# Designing an antibody against a Catenulispora phosphopantetheine-binding protein

This site on a phosphopantetheine-binding protein from Catenulispora poses a mixed chemical problem. Its helices and adjoining loop place oily side chains beside both acidic and basic ones, and covering a charged group means replacing the favorable interactions it had with water. Every structure and binding effect described here is predicted by computation rather than measured.

Target sequence: MTGPEISELISEILEVSDVAPDDDFFDIGGNSLLALDLLARLEERTGMKITLLDIFRAASPDELAALIADRSREAGGTEAAAGPR

Starting antibody Fv: VH: EVQLQESGPSLVKPSQTLSLTCSVTGDTNTFFDYSWIRKFPGNKLEYMGYIDHDGGATYHPSLKSRISITRDTSKNQHYLQLSSVTTEDTATYYCANEAGDYWGEGTLVTVSA VL: DIVLTQSPATLSVTPGDSVSLSCRASQSVDFNLHWYQQKSHESPRLLIKYVVVRMSGIPSRFSGSGSGTDFTLSINSVETEDFGMYFCQQTYSQPYTFGGGTKLEIK

Modelled complex:
């Protein structure tokens, strides 16, 4: 799932336009109840278990996309992942 | 779309091991956490356990001594084994993703002498 | 284990009625309470996740409310396709558990 797709989800949930790739969900009108909505939609679309803590830690479209991509890569391969170091 | 399908015997004798397979198809992330749930006569649901994408399993404490959930990622399958069955294990068995969005059709397993 | 108590066990209604189904937890489950529908010969269908989140394709006549220990599934203007079993589930702590169900039937 890509950053633009996540921006669209956040735009729908918060009823706002122009969700930037680095906009923090909680800074642009999100709250804990709306985070449950985002969580449920992300789980539906990705089939991955995602937690509320994941949303708090990775609250922007780009951060969430990176988190999802990293988990898909870990699940799908035995090769060493490209770590930060 | 993800699709799940249970397969295995519909009749098992007491004291035997019940073995079921869940086959997963679809063009999504195939490394979901997966659950087994059963429905007893009388419409009672029991969450039996789940297996995570790394192969770690968590089981209902009442079943822990006789349940095993495993997976084969290369086949997109996960498996339920329940040993030492009794007639009280007669139920419809479902596989699902752990989040609960996708369920198999269910398979009725009858335990009878 | 967290016990979920659903009431009533059976609810007989006429299409067009509005109903509320109760789920009470033996301890707080925060927002980790979900609602499923199961019709005869079908698999469970997730209706509402995290107390309040209506899943894709679920009609707007379904809604959820509550927190902590007391939860409600509401159906405004019941339709004929709504008859069946309704279960709540908690995923707050292991083992995850389901309620005993409410049967929604035609009067």
């Amino acid at each position: 799932m890509t950053g633009p797709e996540i921006s669209e989800l956040i735009s729908e949930i918060l009823e706002v336009s122009d969700v930037a790739p680095d906009d923090d969900f909680f800074d642009i009108g999100g709250n804990s109840l709306l985070a449950l909505d985002l969580l449920a939609r992300l789980e539906e679309r990705t089939g991955m278990k995602i937690t509320l803590l994941d949303i708090f830690r990775a609250a922007s479209p780009d951060e969430l996309a990176a988190l999802i991509a990293d988990r898909s890569r870990e699940a799908g391969g035995t090769e060493a992942a490209a770590g930060p170091r | 779309e993800v699709q799940l399908q249970e397969s295995g015997p519909s009749l098992v004798k007491p004291s035997q091991t019940l073995s079921l397979t869940c086959s997963v198809t679809g063009d999504t992330n195939t490394f979901f956490d997966y659950s087994w749930i059963r429905k007893f006569p009388g419409n009672k649901l029991e969450y039996m356990g789940y297996i995570d994408h790394d192969g770690g399993a968590t089981y209902h404490p009442s079943l822990k001594s006789r349940i095993s959930i495993t997976r084969d990622t290369s086949k997109n399958q996960h498996y339920l084994q329940l040993s030492s069955v009794t007639t009280e294990d007669t139920a419809t068995y479902y596989c699902a993703n752990e989040a609960g969005d996708y369920w198999g059709e269910g398979t009725l397993v009858t335990v009878s002498a | 284990d967290i016990v979920l108590t659903q009431s009533p066990a059976t609810l007989s209604v006429t299409p067009g009625d509005s109903v509320s189904l109760s789920c009470r937890a033996s301890q707080s489950v925060d927002f980790n309470l979900h609602w499923y529908q199961q019709k005869s010969h079908e698999s469970p269908r997730l209706l509402i996740k995290y107390v309040v989140v209506r899943m894709s394709g679920i009609p707007s006549r379904f809604s959820g409310s509550g927190s902590g220990t007391d939860f409600t599934l509401s159906i405004n203007s019941v339709e004929t396709e709504d008859f069946g079993m309704y279960f709540c589930q908690q995923t707050y702590s292991q083992p995850y558990t389901f309620g005993g169900g409410t049967k929604l039937e035609i009067k």

H: and L: mark the binder's heavy and light chains, each numbered sequentially rather than by an antibody scheme. Each round alters the parent sequence, meaning the best design so far.

## Round 1: L:K49M

Q: Could L:K49M cost the binder some of its predicted grip?

A: Yes, the modelled grip loosens, and the change is dropped. Framework residue L:Lys49 rests against target Ala40 and forms a salt bridge with target Glu43. The variant has no reliable pose, but losing that charge pair is a likely cause.

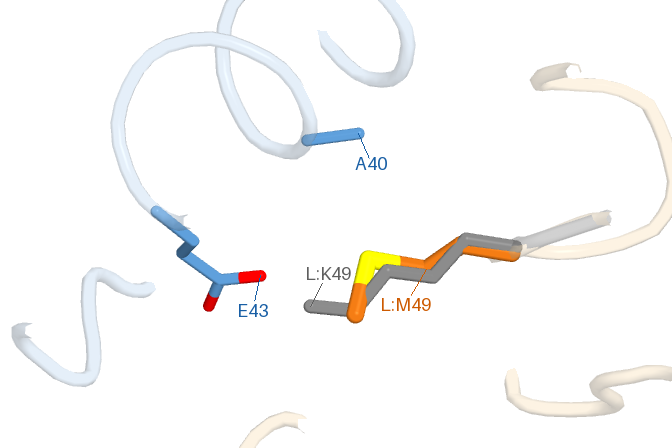
L:K49M overlaid on the parent's pose near target Ala40 and Glu43, with the old side chain gray, the new one orange and target residues blue. The close-ups each come from a single predicted structure, whose polar contacts are dashed; the description keeps to bonds found in a majority of the models.

## Round 2: H:A99R

Q: Would H:A99R bind any differently from the parent sequence?

A: Yes, it is predicted to bind more weakly, so alanine stays. H:Ala99 in CDR-H3 only grazes target Glu43. Arginine could in principle pair with that acid, yet no convincing complex emerges, perhaps because it is too bulky here.

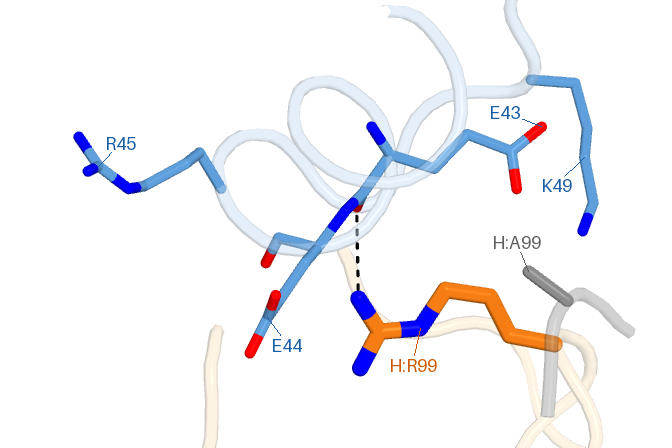
H:A99R beside target Glu43, Glu44, Arg45 and Lys49.

## Round 3: L:M55A

Q: What is your call on L:M55A: keep, cut or indifferent?

A: Cut; computed binding worsens. L:Met55 in CDR-L2 makes only glancing contact with target Ala40 and Glu44, and the alanine variant cannot be placed with confidence. Such light contacts do not readily explain the loss.

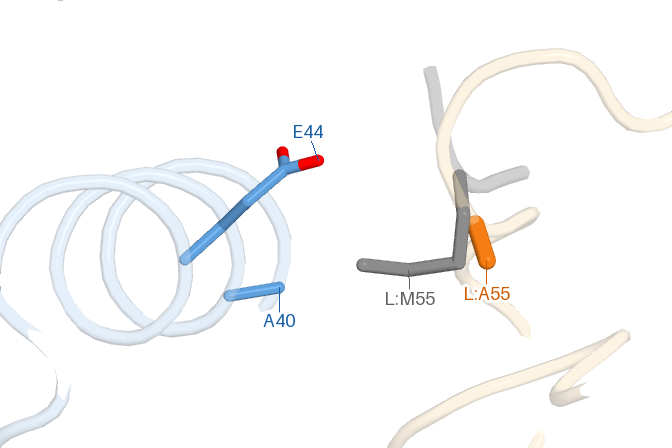
L:M55A near target Ala40 and Glu44.

## Round 4: L:F31E/L:V53L

Q: Does L:F31E/L:V53L retain, exceed or fall short of the parent's binding?

A: It falls short in the prediction and is discarded. In the parent, L:Phe31 in CDR-L1 covers target Leu33 and Leu36, while L:Val53 in CDR-L2 meets target Leu36, Asp37 and Ala40. A charge beside leucines may be unfavorable, but the new pose is uncertain and neither change is tested alone.

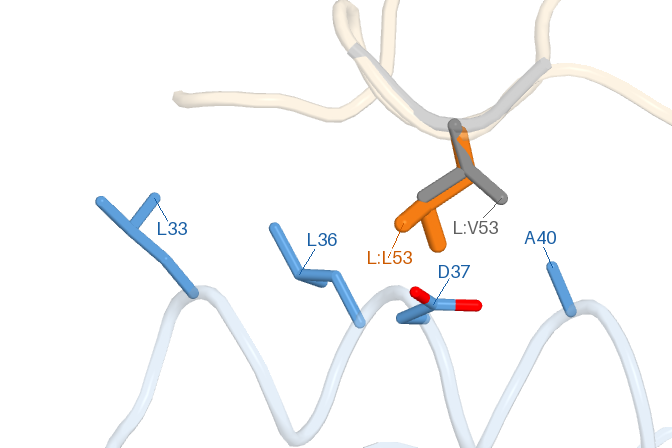
L:V53L overlaid on the parent's pose by target Leu33, Leu36, Asp37 and Ala40.

## Round 5: H:F32S/H:D101E

Q: Does H:F32S/H:D101E bind less well than the parent sequence?

A: Yes, less well in the model, so the parent stands. H:Phe32 in CDR-H1 lies against target Thr46 and Gly47, and H:Asp101 in CDR-H3 against target Glu44. Serine gives up a broad packing surface, while glutamate keeps acid next to acid. Either could contribute, and no dependable pose settles the matter.

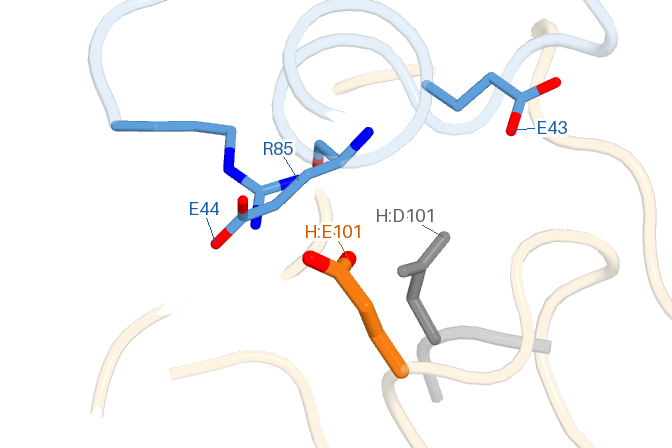
H:D101E with target Glu43, Glu44 and Arg85.

## Round 6: H:F31H

Q: If you tried H:F31H, what would you anticipate?

A: Essentially no change in predicted binding, so it is not adopted. H:Phe31 in CDR-H1 contacts target Ala75, whereas histidine, in a shifted pose, brushes target Thr46 and Gly47. The original contact seems dispensable.

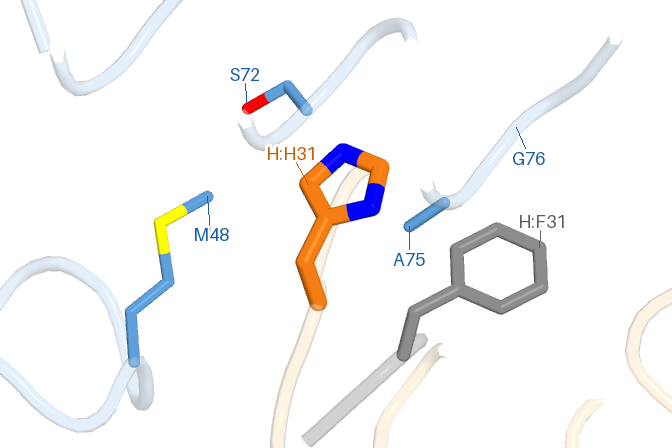
H:F31H with target Met48, Ser72, Ala75 and Gly76.

## Round 7: H:D101L

Q: Could H:D101L cost the binder some of its grip?

A: No, the predicted grip tightens, and this becomes the parent sequence. Leucine sits against target Glu44 as aspartate does, probably preserving the packing without the repulsion between acids. The pose moves: the backbone of L:Arg54 gains a hydrogen bond to target Arg41, and L:Lys49 leaves target Ala40.

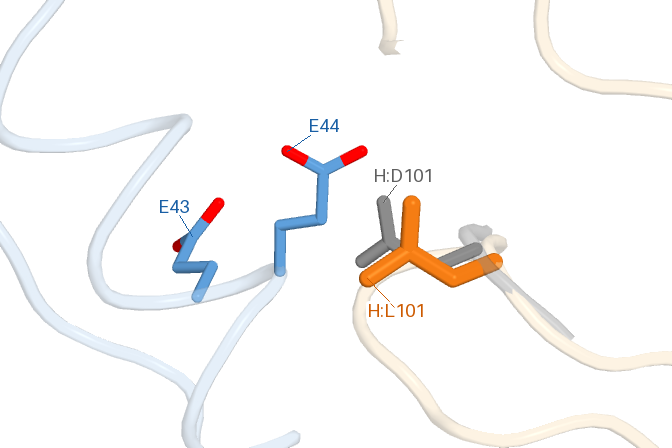
H:D101L beside target Glu43 and Glu44.

## Round 8: H:L101A/L:M55A

Q: Would H:L101A/L:M55A bind any differently from the parent sequence?

A: Yes, far more weakly by prediction, and both changes are dropped. H:Leu101 and L:Met55 both press on target Glu44 in the parent. Trimming them presumably strips away that cover, though the variant has no trustworthy pose. L:M55A is unfavorable alone in round 3, so the leucine's share is unclear.

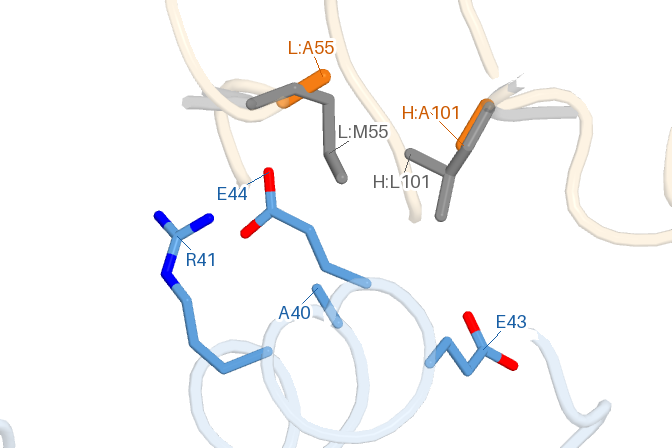
H:L101A/L:M55A overlaid on the parent's pose near target Ala40, Arg41, Glu43 and Glu44.

## Round 9: L:V53F

Q: Keep, cut or indifferent: how do you judge L:V53F?

A: Indifferent; modelled binding is flat, and valine stays. Phenylalanine still touches target Leu36 and Asp37 but trades Ala40 for Leu33. As the pose shifts, H:Asp33 gains a hydrogen bond to the backbone of target Lys49. The larger side chain appears tolerated without net benefit.

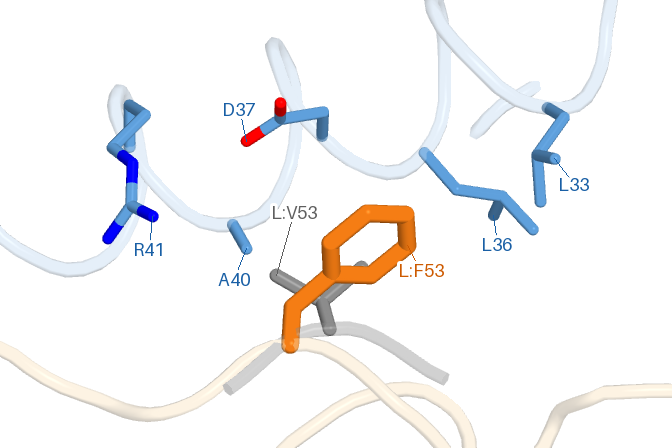
L:V53F among target Leu33, Leu36, Asp37, Ala40 and Arg41.

## Round 10: H:Y102F

Q: Does H:Y102F retain, exceed or fall short of the parent's binding?

A: Its computed binding falls short, so tyrosine remains. Either ring at this CDR-H3 position scarcely reaches target Glu44. However, the pose shifts and the bond from L:Arg54 to target Arg41 disappears, suggesting that the hydroxyl matters indirectly.

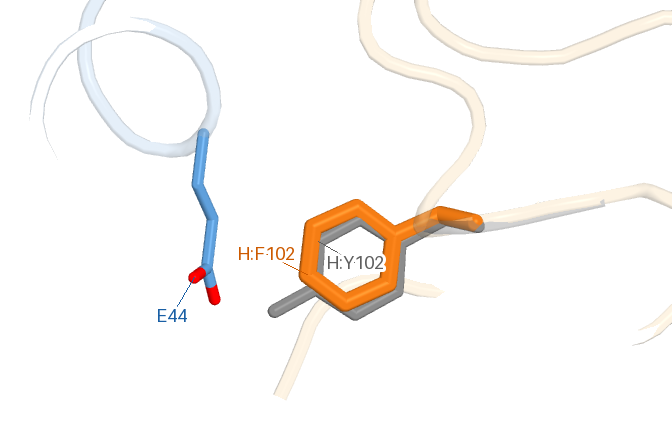
H:Y102F near target Glu44, with the parent overlaid on the new pose.

## Round 11: L:T91D

Q: Does L:T91D bind less well than the parent sequence?

A: No, it is predicted to bind better and is carried forward. L:Thr91 in CDR-L3 hardly touches target Lys49, but aspartate forms a salt bridge with it, the likeliest source of the gain. H:Thr30 also gains a hydrogen bond to the backbone of target Thr46, while H:Ala99 and H:Leu101 settle against target Glu43.

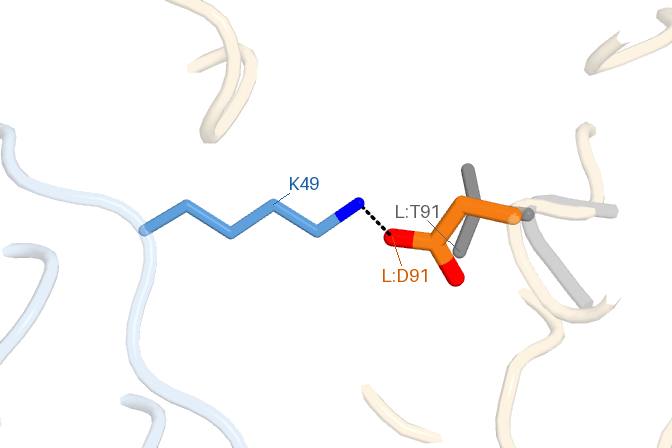
L:T91D beside target Lys49.

## Round 12: L:Y50T

Q: If you tried L:Y50T, what outcome would you expect?

A: A steep decline in predicted binding, so the change is rejected. L:Tyr50 in CDR-L2 spans target Leu36, Leu39, Ala40 and Glu43, and hydrogen-bonds to target Glu43 and the Ile50 backbone. Threonine also has a hydroxyl but is probably too short to do the same work, and its pose is unresolved.

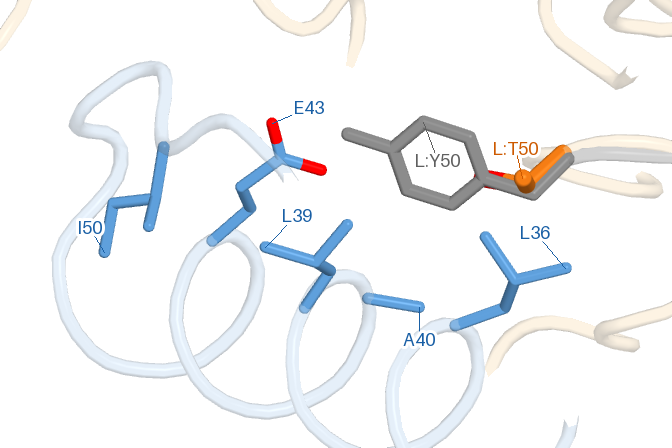
L:Y50T overlaid on the parent's pose among target Leu36, Leu39, Ala40, Glu43 and Ile50.

## Round 13: H:D33E/H:L101F

Q: Could H:D33E/H:L101F cost the binder some grip?

A: Yes, the computed grip loosens, and neither change is kept. H:Asp33 in CDR-H1 hydrogen-bonds to the backbone of target Lys49, whereas glutamate merely skims that residue. H:Phe101 retains leucine's contacts with target Glu43 and Glu44. Elsewhere, H:Ala99 leaves target Glu43, L:Phe31 leaves target Leu33, and L:Tyr50 loses its bond to target Ile50. Added bulk at either position may disturb the fit.

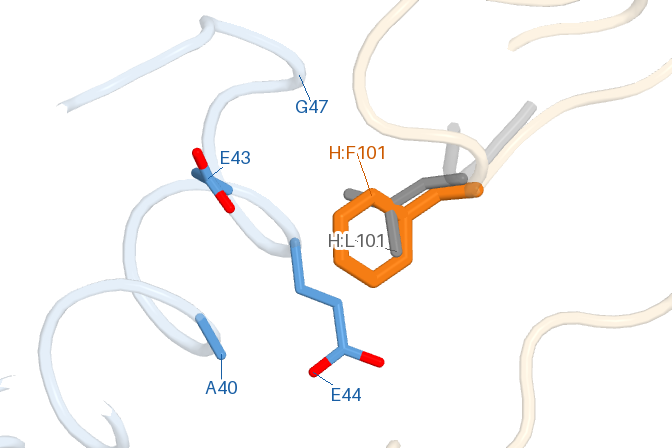
H:L101F with target Ala40, Glu43, Glu44 and Gly47.

## Round 14: H:F31L/L:Q94E

Q: Would H:F31L/L:Q94E bind any differently from the parent sequence?

A: Yes, more strongly in the model, and both changes are kept. H:Phe31 by now rests on target Gly47, as does the leucine replacing it. Neither L:Gln94 nor L:Glu94 in CDR-L3 contacts the target consistently, and L:Phe31 loses touch with target Leu33. These contacts do not explain the gain, and neither change can be credited alone.

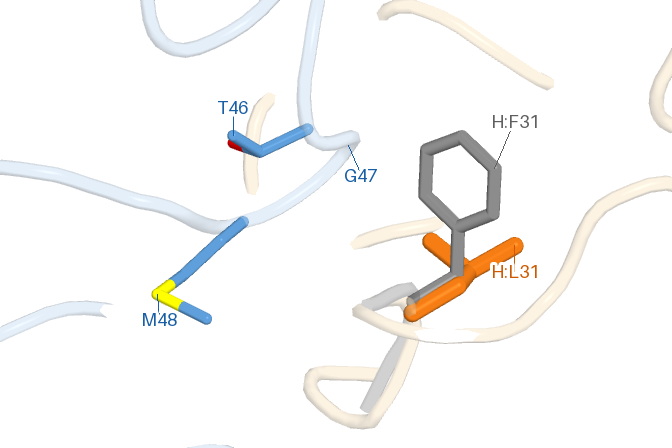
H:F31L near target Thr46, Gly47 and Met48.

## Round 15: H:N97Q/L:M55W

Q: What is your call on H:N97Q/L:M55W: keep, cut or indifferent?

A: Cut; predicted binding worsens sharply. H:Asn97 in CDR-H3 hydrogen-bonds to the backbone of target Gly47, while the longer glutamine finds no steady target partner. L:Trp55 keeps methionine's contacts with target Ala40 and Glu44.

In the shifted pose, H:Thr30 and H:Leu31 lose their hold on target Thr46 and Gly47, and H:Glu98 approaches the like charge of target Glu43. New contacts from H:Phe32 to target Gly47 and H:His53 to target Ala75 apparently fail to compensate. Either change could drive the rearrangement.

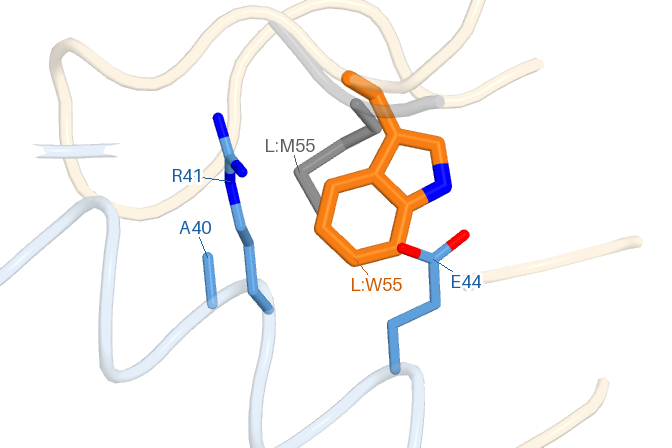
L:M55W beside target Ala40, Arg41 and Glu44.

## What this target wants

The best design carries H:F31L/H:D101L/L:T91D/L:Q94E. It is predicted to bind far better than the start, and its interface is modelled with confidence.

Final sequence: VH: EVQLQESGPSLVKPSQTLSLTCSVTGDTNTLFDYSWIRKFPGNKLEYMGYIDHDGGATYHPSLKSRISITRDTSKNQHYLQLSSVTTEDTATYYCANEAGLYWGEGTLVTVSA VL: DIVLTQSPATLSVTPGDSVSLSCRASQSVDFNLHWYQQKSHESPRLLIKYVVVRMSGIPSRFSGSGSGTDFTLSINSVETEDFGMYFCQQDYSEPYTFGGGTKLEIK

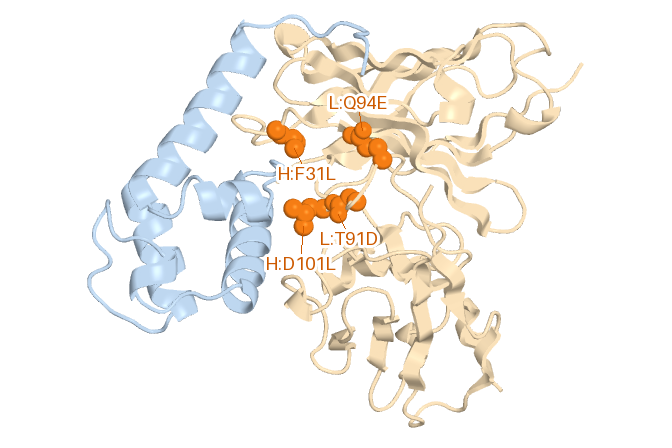
The final complex, with the target pale blue, the binder pale orange and side chains that differ from the start as orange spheres.

Along the target helix from Leu36 to Glu44, the predictions favor an aromatic ring with a hydroxyl at L:Tyr50 and a positive charge at L:Lys49, both engaging target Glu43. They also favor medium-sized nonpolar side chains at H:Leu101 and L:Met55 against target Glu44, and a small residue at H:Ala99.

Around the adjoining loop, they favor acids at L:Asp91 and H:Glu98, both paired with target Lys49. Short polar residues, H:Thr30, H:Asn97 and H:Asp33, bond to the target backbone at Thr46, Gly47 and Lys49, respectively. H:Leu31 and L:Val53 occupy more tolerant positions.

The predictions argue against an acid in place of H:Leu101, shrinking L:Tyr50 or L:Met55, neutralizing L:Lys49, or removing the hydroxyl of H:Tyr102. Lengthening H:Asp33 or H:Asn97 also looks unfavorable, though that evidence comes only from paired changes.